Designing a minibinder for DmlR, variant by variant

The target is DmlR, an HTH-type transcriptional regulator from Burkholderiales.

Target sequence: MGHLRVTATAGFGRKHVAPHAPGFLAANPQVQVSFDLTDRVVDLVREGFDLGVRIGSAIDADLVAVRLARNRRVVCASPAYLERHGTPRTLDDLARHQCLFITPSAGQPGSWSFRQKDRAVTVRVQGMLDCNDGELLHRWAREGLGLAWRSTWEIQAELARGELVTVLDEFALPDYDIRAVYAPQPHVPAKVRFFVDHLKQTYAAADYWTK

Starting minibinder sequence: DDDDDDDRRRRRVRRATLFIDDDDDDREITLRLFMLDGTTELEERAEYTDENLPRMIRRMRRFI

Structure prediction before any mutation:
């Protein structure tokens, strides 16, 4: 059994990975779990992690990647915003819209990534509001202040309630699922397999993502 | 002969990722090879089974 060292992104890790450790430990009392929640690029093997949880297409490492849940990265807005400003139908339409975006540091404009005709396309977006906090961005979007580009895991409740709707879905990048990643080993350690299975079962529960 | 092809592919492979999609609608392992020139991506697929998973991991390790 032993010590399971897990890394995940800060937001997803805090909300959807670490909170499930108590239930896992109740079923597996012989295991210890440590979490490193960070948005930096982590070299999972060099830094000694048994498991990582990652979202999106950028698995730029020699890893095994197990799907934990489906996810999409989508452009969304409130119905009220779209009523006032129109619905974008092409990527070029984004230039005529207020875009609410996350910046990692001041001075960089937002860049949103899409698929067009099976090619990756990056669009530089602009707007009057940007921040480093997803909940604030979602509040602005619900208030009708612009378009946002978010993972569905972050806004599933708002989508279910109709407070936000998606647009430009045909341009969404493929392969944006939530995945557990680990080093390729002939036999996956039981601690890793059990934790991955625990997350898969948790995320498969009806309405887990809308609560 | 497969070993010779793997050696030539290994020298041109930038990275390999093994995807496991095992849920209600999927039972698939996909080995995806990303080439050094960045222009091609090769895939090998197998059913997700107790026999195929170690085999596909060994296959992956030939390229990394």
């Amino acid at each position: 059994m032993g010590h399971l060292r897990v890394t995940a992104t800060a937001g997803f890790g805090r909300k959807h990975v670490a909170p499930h450790a108590p239930g896992f430990l109740a079923a597996n009392p012989q295991v210890q779990v440590s979490f490193d929640l960070t948005d930096r690029v982590v070299d999972l093997v060099r830094e000694g992690f048994d498991l990582g949880v990652r979202i999106g297409s950028a698995i730029d490492a020699d890893l095994v990647a197990v799907r934990l849940a489906r996810n999409r990265r989508v452009v969304c807005a409130s119905p009220a915003y779209l009523e006032r400003h129109g619905t974008p139908r092409t990527l070029d339409d984004l230039a005529r819209h207020q875009c609410l975006f996350i910046t990692p540091s001041a001075g960089q404009p937002g860049s949103w990534s899409f698929r067009q005709k099976d090619r990756a396309v990056t669009v530089r977006v602009q707007g009057m509001l940007d921040c480093n906090d997803g909940e604030l961005l979602h509040r602005w979007a619900r208030e009708g202040l612009g378009l946002a580009w978010r993972s569905t895991w972050e806004i599933q409740a708002e989508l279910a309630r109709g407070e936000l709707v998606t647009v430009l879905d045909e341009f969404a990048l493929p392969d944006y699922d939530i995945r557990a990643v680990y080093a390729p080993q002939p036999h996956v350690p039981a601690k890793v397999r059990f934790f991955v299975d625990h997350l898969k079962q948790t995320y498969a529960a009806a309405d887990y993502w809308t609560k | 002969d497969d070993d010779d092809d793997d050696d030539r592919r290994r020298r041109r492979v930038r990275r390999a990722t093994l995807f496991i999609d095992d849920d209600d609608d999927d039972r698939e392992i996909t080995l995806r090879l990303f080439m050094l020139d960045g222009t091609t991506e090769l895939e090998e697929r197998a059913e997700y089974t107790d026999e195929n998973l170690p085999r596909m991991i060994r296959r992956m390790r030939r390229f990394i």

Every structure and binding outcome here is a prediction from a modeled interface, not a measurement.

Is Ile20Leu/Leu36Glu/Met60Phe/Ile64Leu a variant of the binder I'd regret ordering? Probably; predicted binding gets worse, and the starting design remains the running best. In that design, Ile20 on the first strand forms backbone hydrogen bonds with the target's Ala65 and Arg67 and rests against Val64 and Val66. Met60, on the binder's second helix, lies against the target's Asp62, Leu63 and Pro184. The binder's terminal Ile64 also meets Asp62, while its loop residue Leu36 has no lasting contact. The variant cannot be placed reliably on the target, and no single substitution can be blamed.

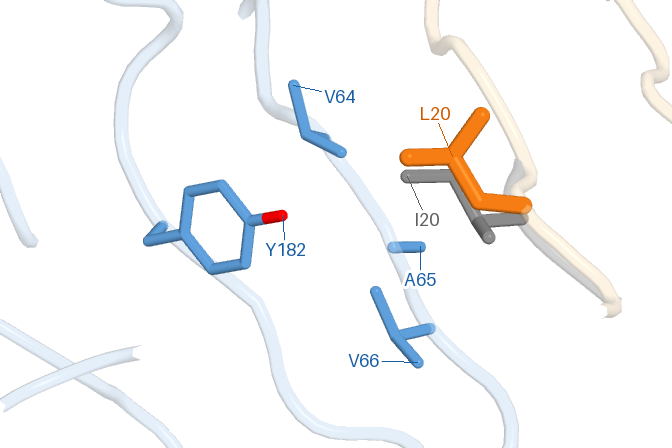
Ile20Leu beside the target's Val64, Ala65, Val66 and Tyr182, with the old side chain gray, the new one orange and target residues blue. These views use one predicted model apiece and draw its polar contacts as dashes; the description keeps to bonds found in a majority of the models.

Is Ile20Val likely to harm binding? No, it is predicted to be about neutral, and Ile20 stays. Valine keeps the backbone hydrogen bonds to the target's Ala65 and Arg67 and still touches Val66, though it no longer reaches Val64. Elsewhere, the binder gains contact with the target's Pro184 and Pro186 and loses some with Ile59 and Asp60. Valine and isoleucine both branch at the beta carbon, a shape that suits strands, which may explain the tolerance.

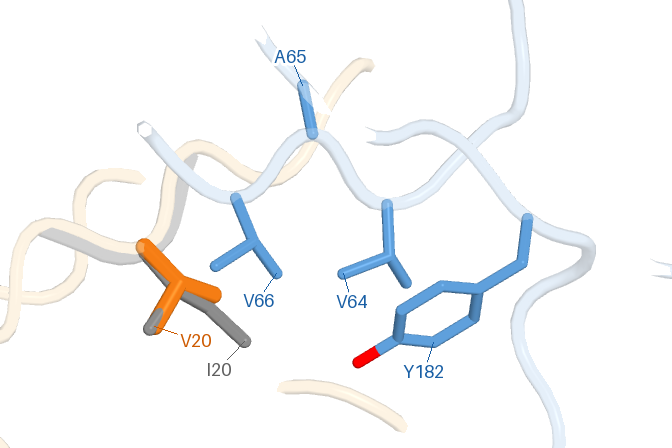
Ile20Val with the target's Val64, Ala65, Val66 and Tyr182.

Does the Phe34Tyr variant bind more tightly than the running best? Yes, it is predicted to, and it becomes the new running best. The substitution adds a hydroxyl group to an aromatic ring on the binder's second strand. Neither ring touches the target consistently in this comparison, so the contacts do not explain the gain.

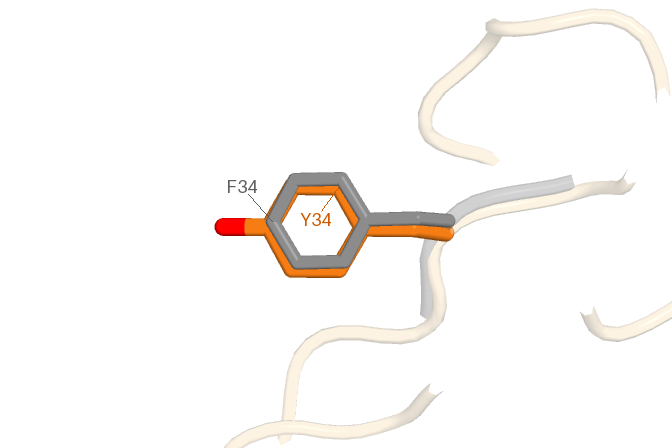
Phe34Tyr, with no target residue near enough to draw.

Does Arg15Ala/Leu18Phe/Ile57Glu/Ile64Ala improve recognition of the target? No, predicted recognition worsens greatly, and the variant is dropped. In the running best, Arg15 engages the target's loop from Ile59 to Ala61, and binder Leu18 pairs with the backbone of target Leu63 and Ala65. Binder Ile57 covers target Val64 and Pro184 through Pro186, and binder Ile64 meets target Asp62.

The variant docks differently. Its Phe18 lies against the target's Leu129, Cys131 and Trp140, while its Ala15 meets target Met128, which its Ala64 only grazes. Its Glu57 forms a salt bridge with target Arg139 but sits near the like-charged Glu143. Together, the substitutions may spoil the fit at the original site.

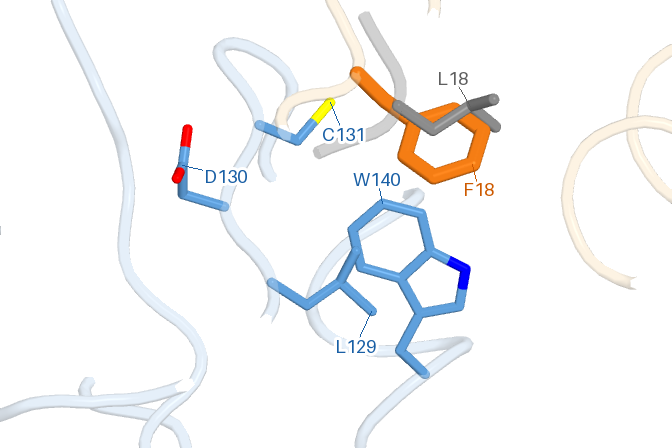
Leu18Phe with the target's Leu129, Asp130, Cys131 and Trp140, the old binder laid onto the new pose.

So if I introduce Met60Leu, does binding go down? Yes, predicted binding drops sharply, so Met60 stays. Methionine fits against the target's Asp62, Leu63 and Pro184, whereas the leucine variant finds no convincing bound position. Both side chains are hydrophobic, which suggests that shape matters here: a flexible, unbranched chain may settle where a forked one cannot.

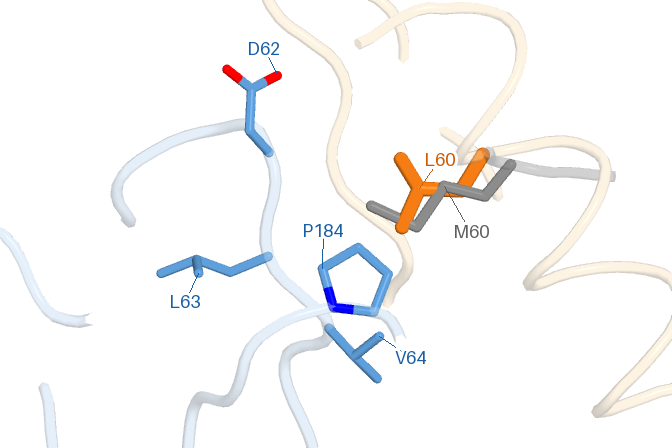
Met60Leu with the target's Asp62, Leu63, Val64 and Pro184.

Would I regret ordering Arg15His/Asp22Asn/Ile57Phe/Arg61Phe? Probably; predicted binding gets far worse, and none of it is kept. In the running best, Arg15 and Arg61 hydrogen-bond to the backbone of target Ile59 and Pro184, respectively. Binder Asp22 forms a salt bridge with target Lys200, and binder Ile57 sits against the target's Pro184 loop. The variant removes charges and puts bulky rings on the helix, but it has no dependable docking to show which change matters.

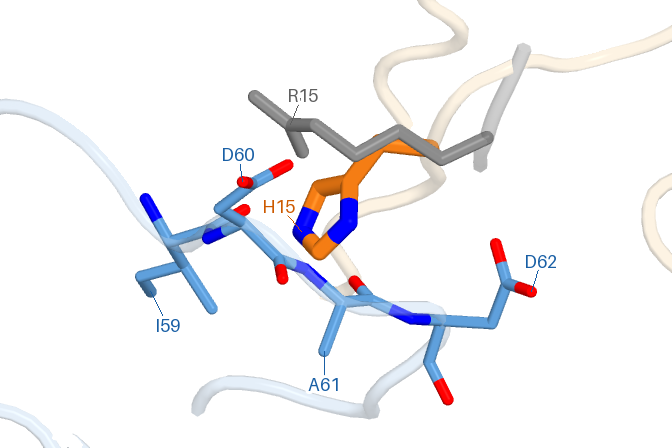
Arg15His with the target's Ile59, Asp60, Ala61 and Asp62, the variant laid onto the earlier design's pose.

Is Pro54Arg likely to be harmful to binding? Yes, it is predicted to be very harmful, and Pro54 stays. This proline, on the binder's second helix, rests against the target's Pro186 and His187. With arginine, the binder's placement becomes uncertain. A long, charged side chain may be a poor replacement for a compact ring here, or proline's rigidity may help position the helix.

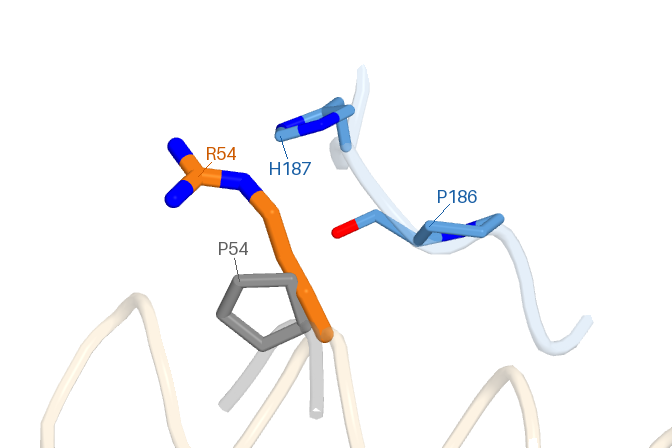
Pro54Arg with the target's Pro186 and His187, the variant laid onto the earlier design's pose.

Does the Ile57Met variant hold the target more tightly than the running best does? No, far less tightly in the prediction, so Ile57 is retained. From the binder's helix, isoleucine touches both the target's strand at Val64 and its loop at Pro184, Gln185 and Pro186. No clear complex emerges with methionine. This spot seems to prefer a stiff, branched side chain, even though methionine suits nearby position 60.

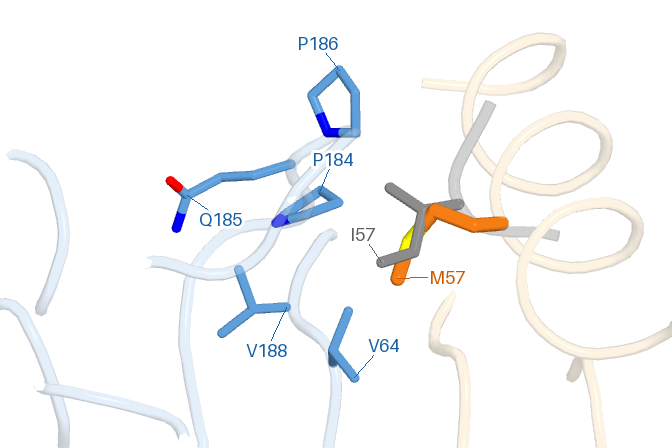
Ile57Met with the target's Val64, Pro184, Gln185, Pro186 and Val188.

Does Arg15His/Leu18Gln/Phe19Lys/Ile20Val confer better recognition of the target? No, predicted recognition is far worse, and the running best stands. Before the change, binder Arg15 meets the target's Ile59 loop, binder Leu18 and Ile20 pair with the target's strand, and binder Phe19 lies against target Ala65 and Arg179. Afterward, the binder has no trustworthy placement. Ile20Val is tolerated alone, so suspicion falls on the other substitutions or the combination. Polar glutamine may sit poorly against target Val64, and lysine could repel target Arg179.

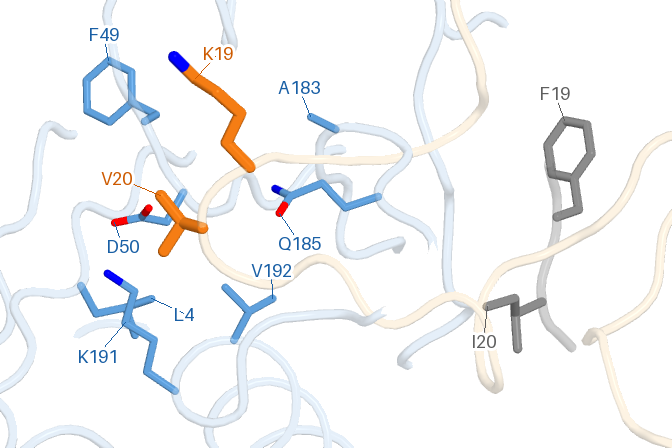
Ile20Val and Phe19Lys with target residues including Phe49, Asp50, Ala183 and Lys191, the variant laid onto the earlier design's pose.

If I introduce Arg15Ser, does binding go down? No, predicted binding goes up substantially, and this variant becomes the running best. Arginine, on the first strand, hydrogen-bonds to the backbone of target Ile59 and leans on Asp60 and Ala61. Serine keeps only the Ala61 contact. Next door, however, binder Ala16 gains a backbone-to-backbone hydrogen bond with target Asp62, while binder Pro54 loses touch with target His187.

A small polar residue may let the strand settle better against this loop. Size alone is no guarantee, since alanine here belongs to a much poorer variant, although other substitutions obscure its effect.

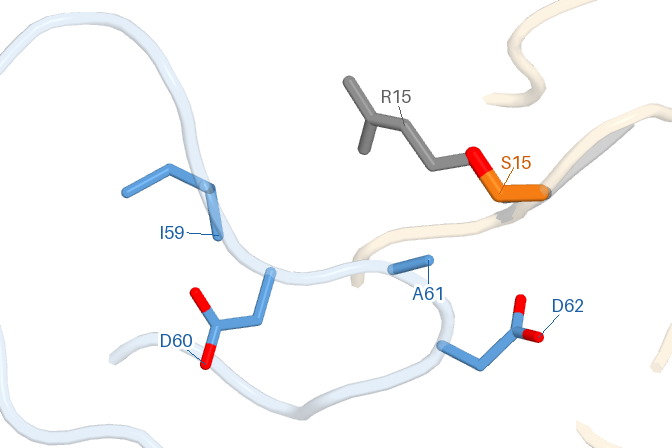
Arg15Ser with the target's Ile59, Asp60, Ala61 and Asp62.

Is Asp25Arg something I'd regret ordering? Not really; predicted binding is about unchanged, and Asp25 stays. In the running best, this loop residue has no persistent target contact. Arginine reaches the target's Arg70, adding contact but bringing positive charges together, while binder Arg32 gains a salt bridge with target Asp175. These effects may roughly cancel.

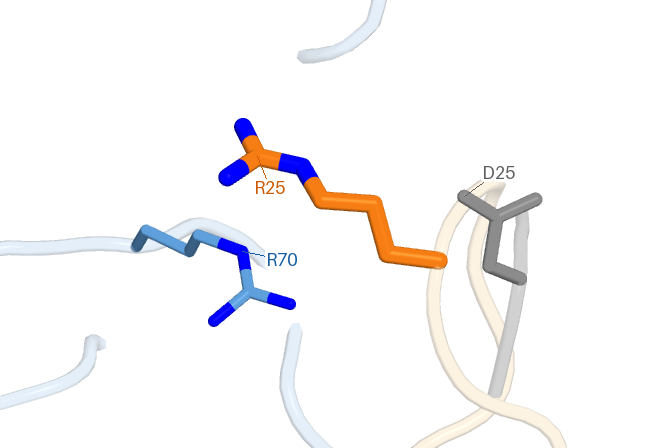
Asp25Arg with the target's Arg70.

Is Asp22Tyr likely to hurt binding? Yes, the predicted harm is large, so Asp22 is kept. This first-strand aspartate forms a salt bridge with the target's Lys200. Tyrosine is neutral and much bulkier, and the variant yields no reliable complex. Losing the charge pair is a plausible cause, though crowding could contribute.

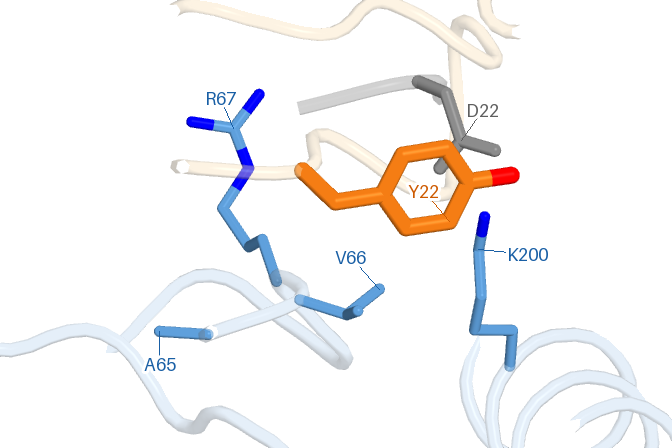
Asp22Tyr with the target's Ala65, Val66, Arg67 and Lys200, the variant laid onto the earlier design's pose.

Does the Asp1Asn/Asp26Thr/Leu42Glu/Arg61Met variant bind more tightly than the running best? Yes, its predicted binding is tighter, and all four substitutions are carried forward. On the second strand, Thr26 replaces aspartate's salt bridges to target Arg67 and Arg70 with hydrogen bonds. On the helix, Met61 gives up arginine's hydrogen bond to target Pro184 and only brushes that loop. Binder positions 1 and 42 have no regular target contact before or after.

Elsewhere, binder Arg14 gains a salt bridge with target Asp60, binder Ser15 hydrogen-bonds to the same aspartate, and binder Thr17 bonds to the backbone of target Ile59. Binder Ala16 loses its backbone pairing with target Asp62, and binder Ile57 loses contact with target Pro184 and Gln185. The new polar contacts may outweigh these losses, but no individual substitution can take the credit.

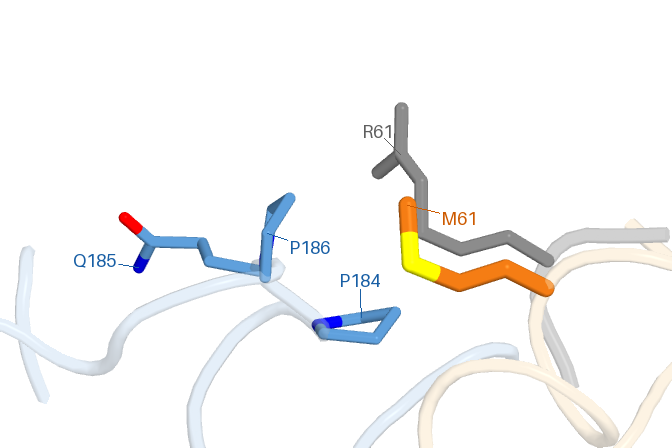
Arg61Met with the target's Pro184, Gln185 and Pro186.

Does Phe19Tyr improve recognition of the target? No; predicted recognition is essentially unaffected, and Phe19 stays. Both rings lie against the target's Ala65 and Arg179, and tyrosine also touches Ile59 and hydrogen-bonds to its backbone. The new bond may only repay the cost of taking the hydroxyl group out of water.

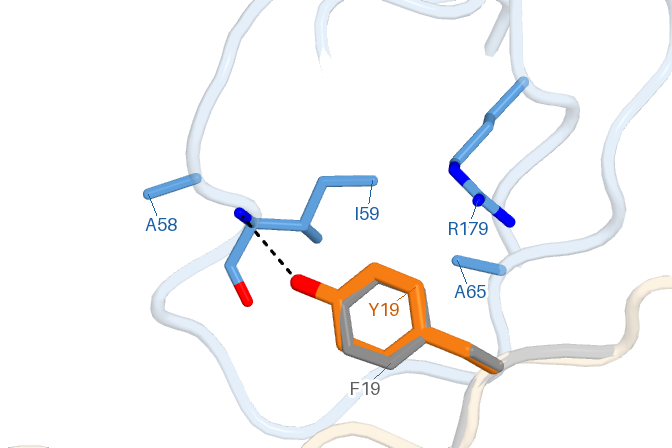
Phe19Tyr with the target's Ala58, Ile59, Ala65 and Arg179.

So if I introduce Thr39Ser, does binding go down? No, predicted binding holds about steady, and Thr39 is retained. The substitution removes a methyl group on the binder's third strand. Neither residue makes sustained contact with the target, which probably explains why it matters so little.

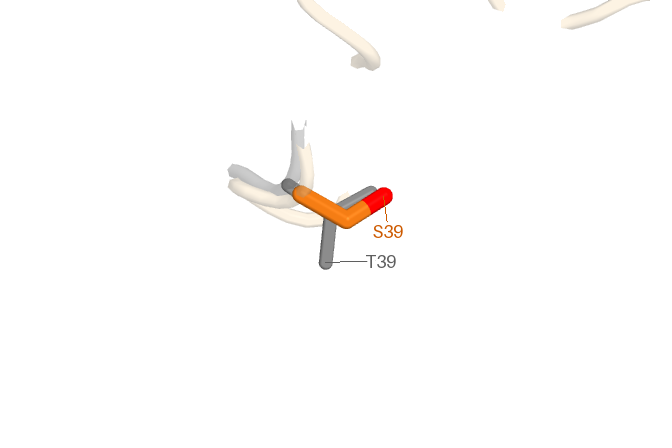
Thr39Ser, with no target residue near enough to draw.

The best design overall carries Asp1Asn/Arg15Ser/Asp26Thr/Phe34Tyr/Leu42Glu/Arg61Met. It is predicted to bind far better than the starting design, with a confidently modeled interface.

Final sequence: NDDDDDDRRRRRVRSATLFIDDDDDTREITLRLYMLDGTTEEEERAEYTDENLPRMIRRMMRFI

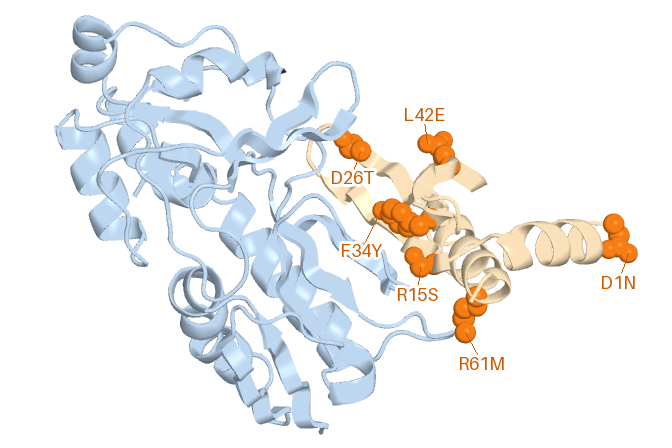
The whole final complex, with the target pale blue, the binder pale orange and side chains that differ from the start as orange spheres.

For this target, the predictions favor a binder strand that pairs with DmlR's strand from Leu63 to Arg67. Binder Leu18 and Ile20 supply the backbone hydrogen bonds and cover the target's valines, and valine also serves at position 20. Between them, position 19 takes either phenylalanine or tyrosine against target Ala65 and Arg179.

Polar contacts flank this core. On one side, the predictions strongly prefer serine to arginine at binder position 15, which joins Arg14 and Thr17 in engaging the target's Ile59 to Ala61 loop. They also prefer tyrosine at binder position 34, which in the final complex rests on target Ile59 and Asp60. On the other side, binder Asp21, Asp22, Asp23 and Asp25 meet the positive patch formed by the target's Arg67, Arg70, Arg179 and Lys200, while a hydrogen-bonding threonine is accommodated at position 26.

On the binder's helix, the predictions favor compact Pro54, branched Ile57 and flexible Met60 near the target's Pro184 loop. They argue against arginine at 54, against trading the acid at 22 for a bulky neutral ring, and against treating hydrophobic residues as interchangeable: even Ile57Met and Met60Leu each bring a large loss in predicted binding.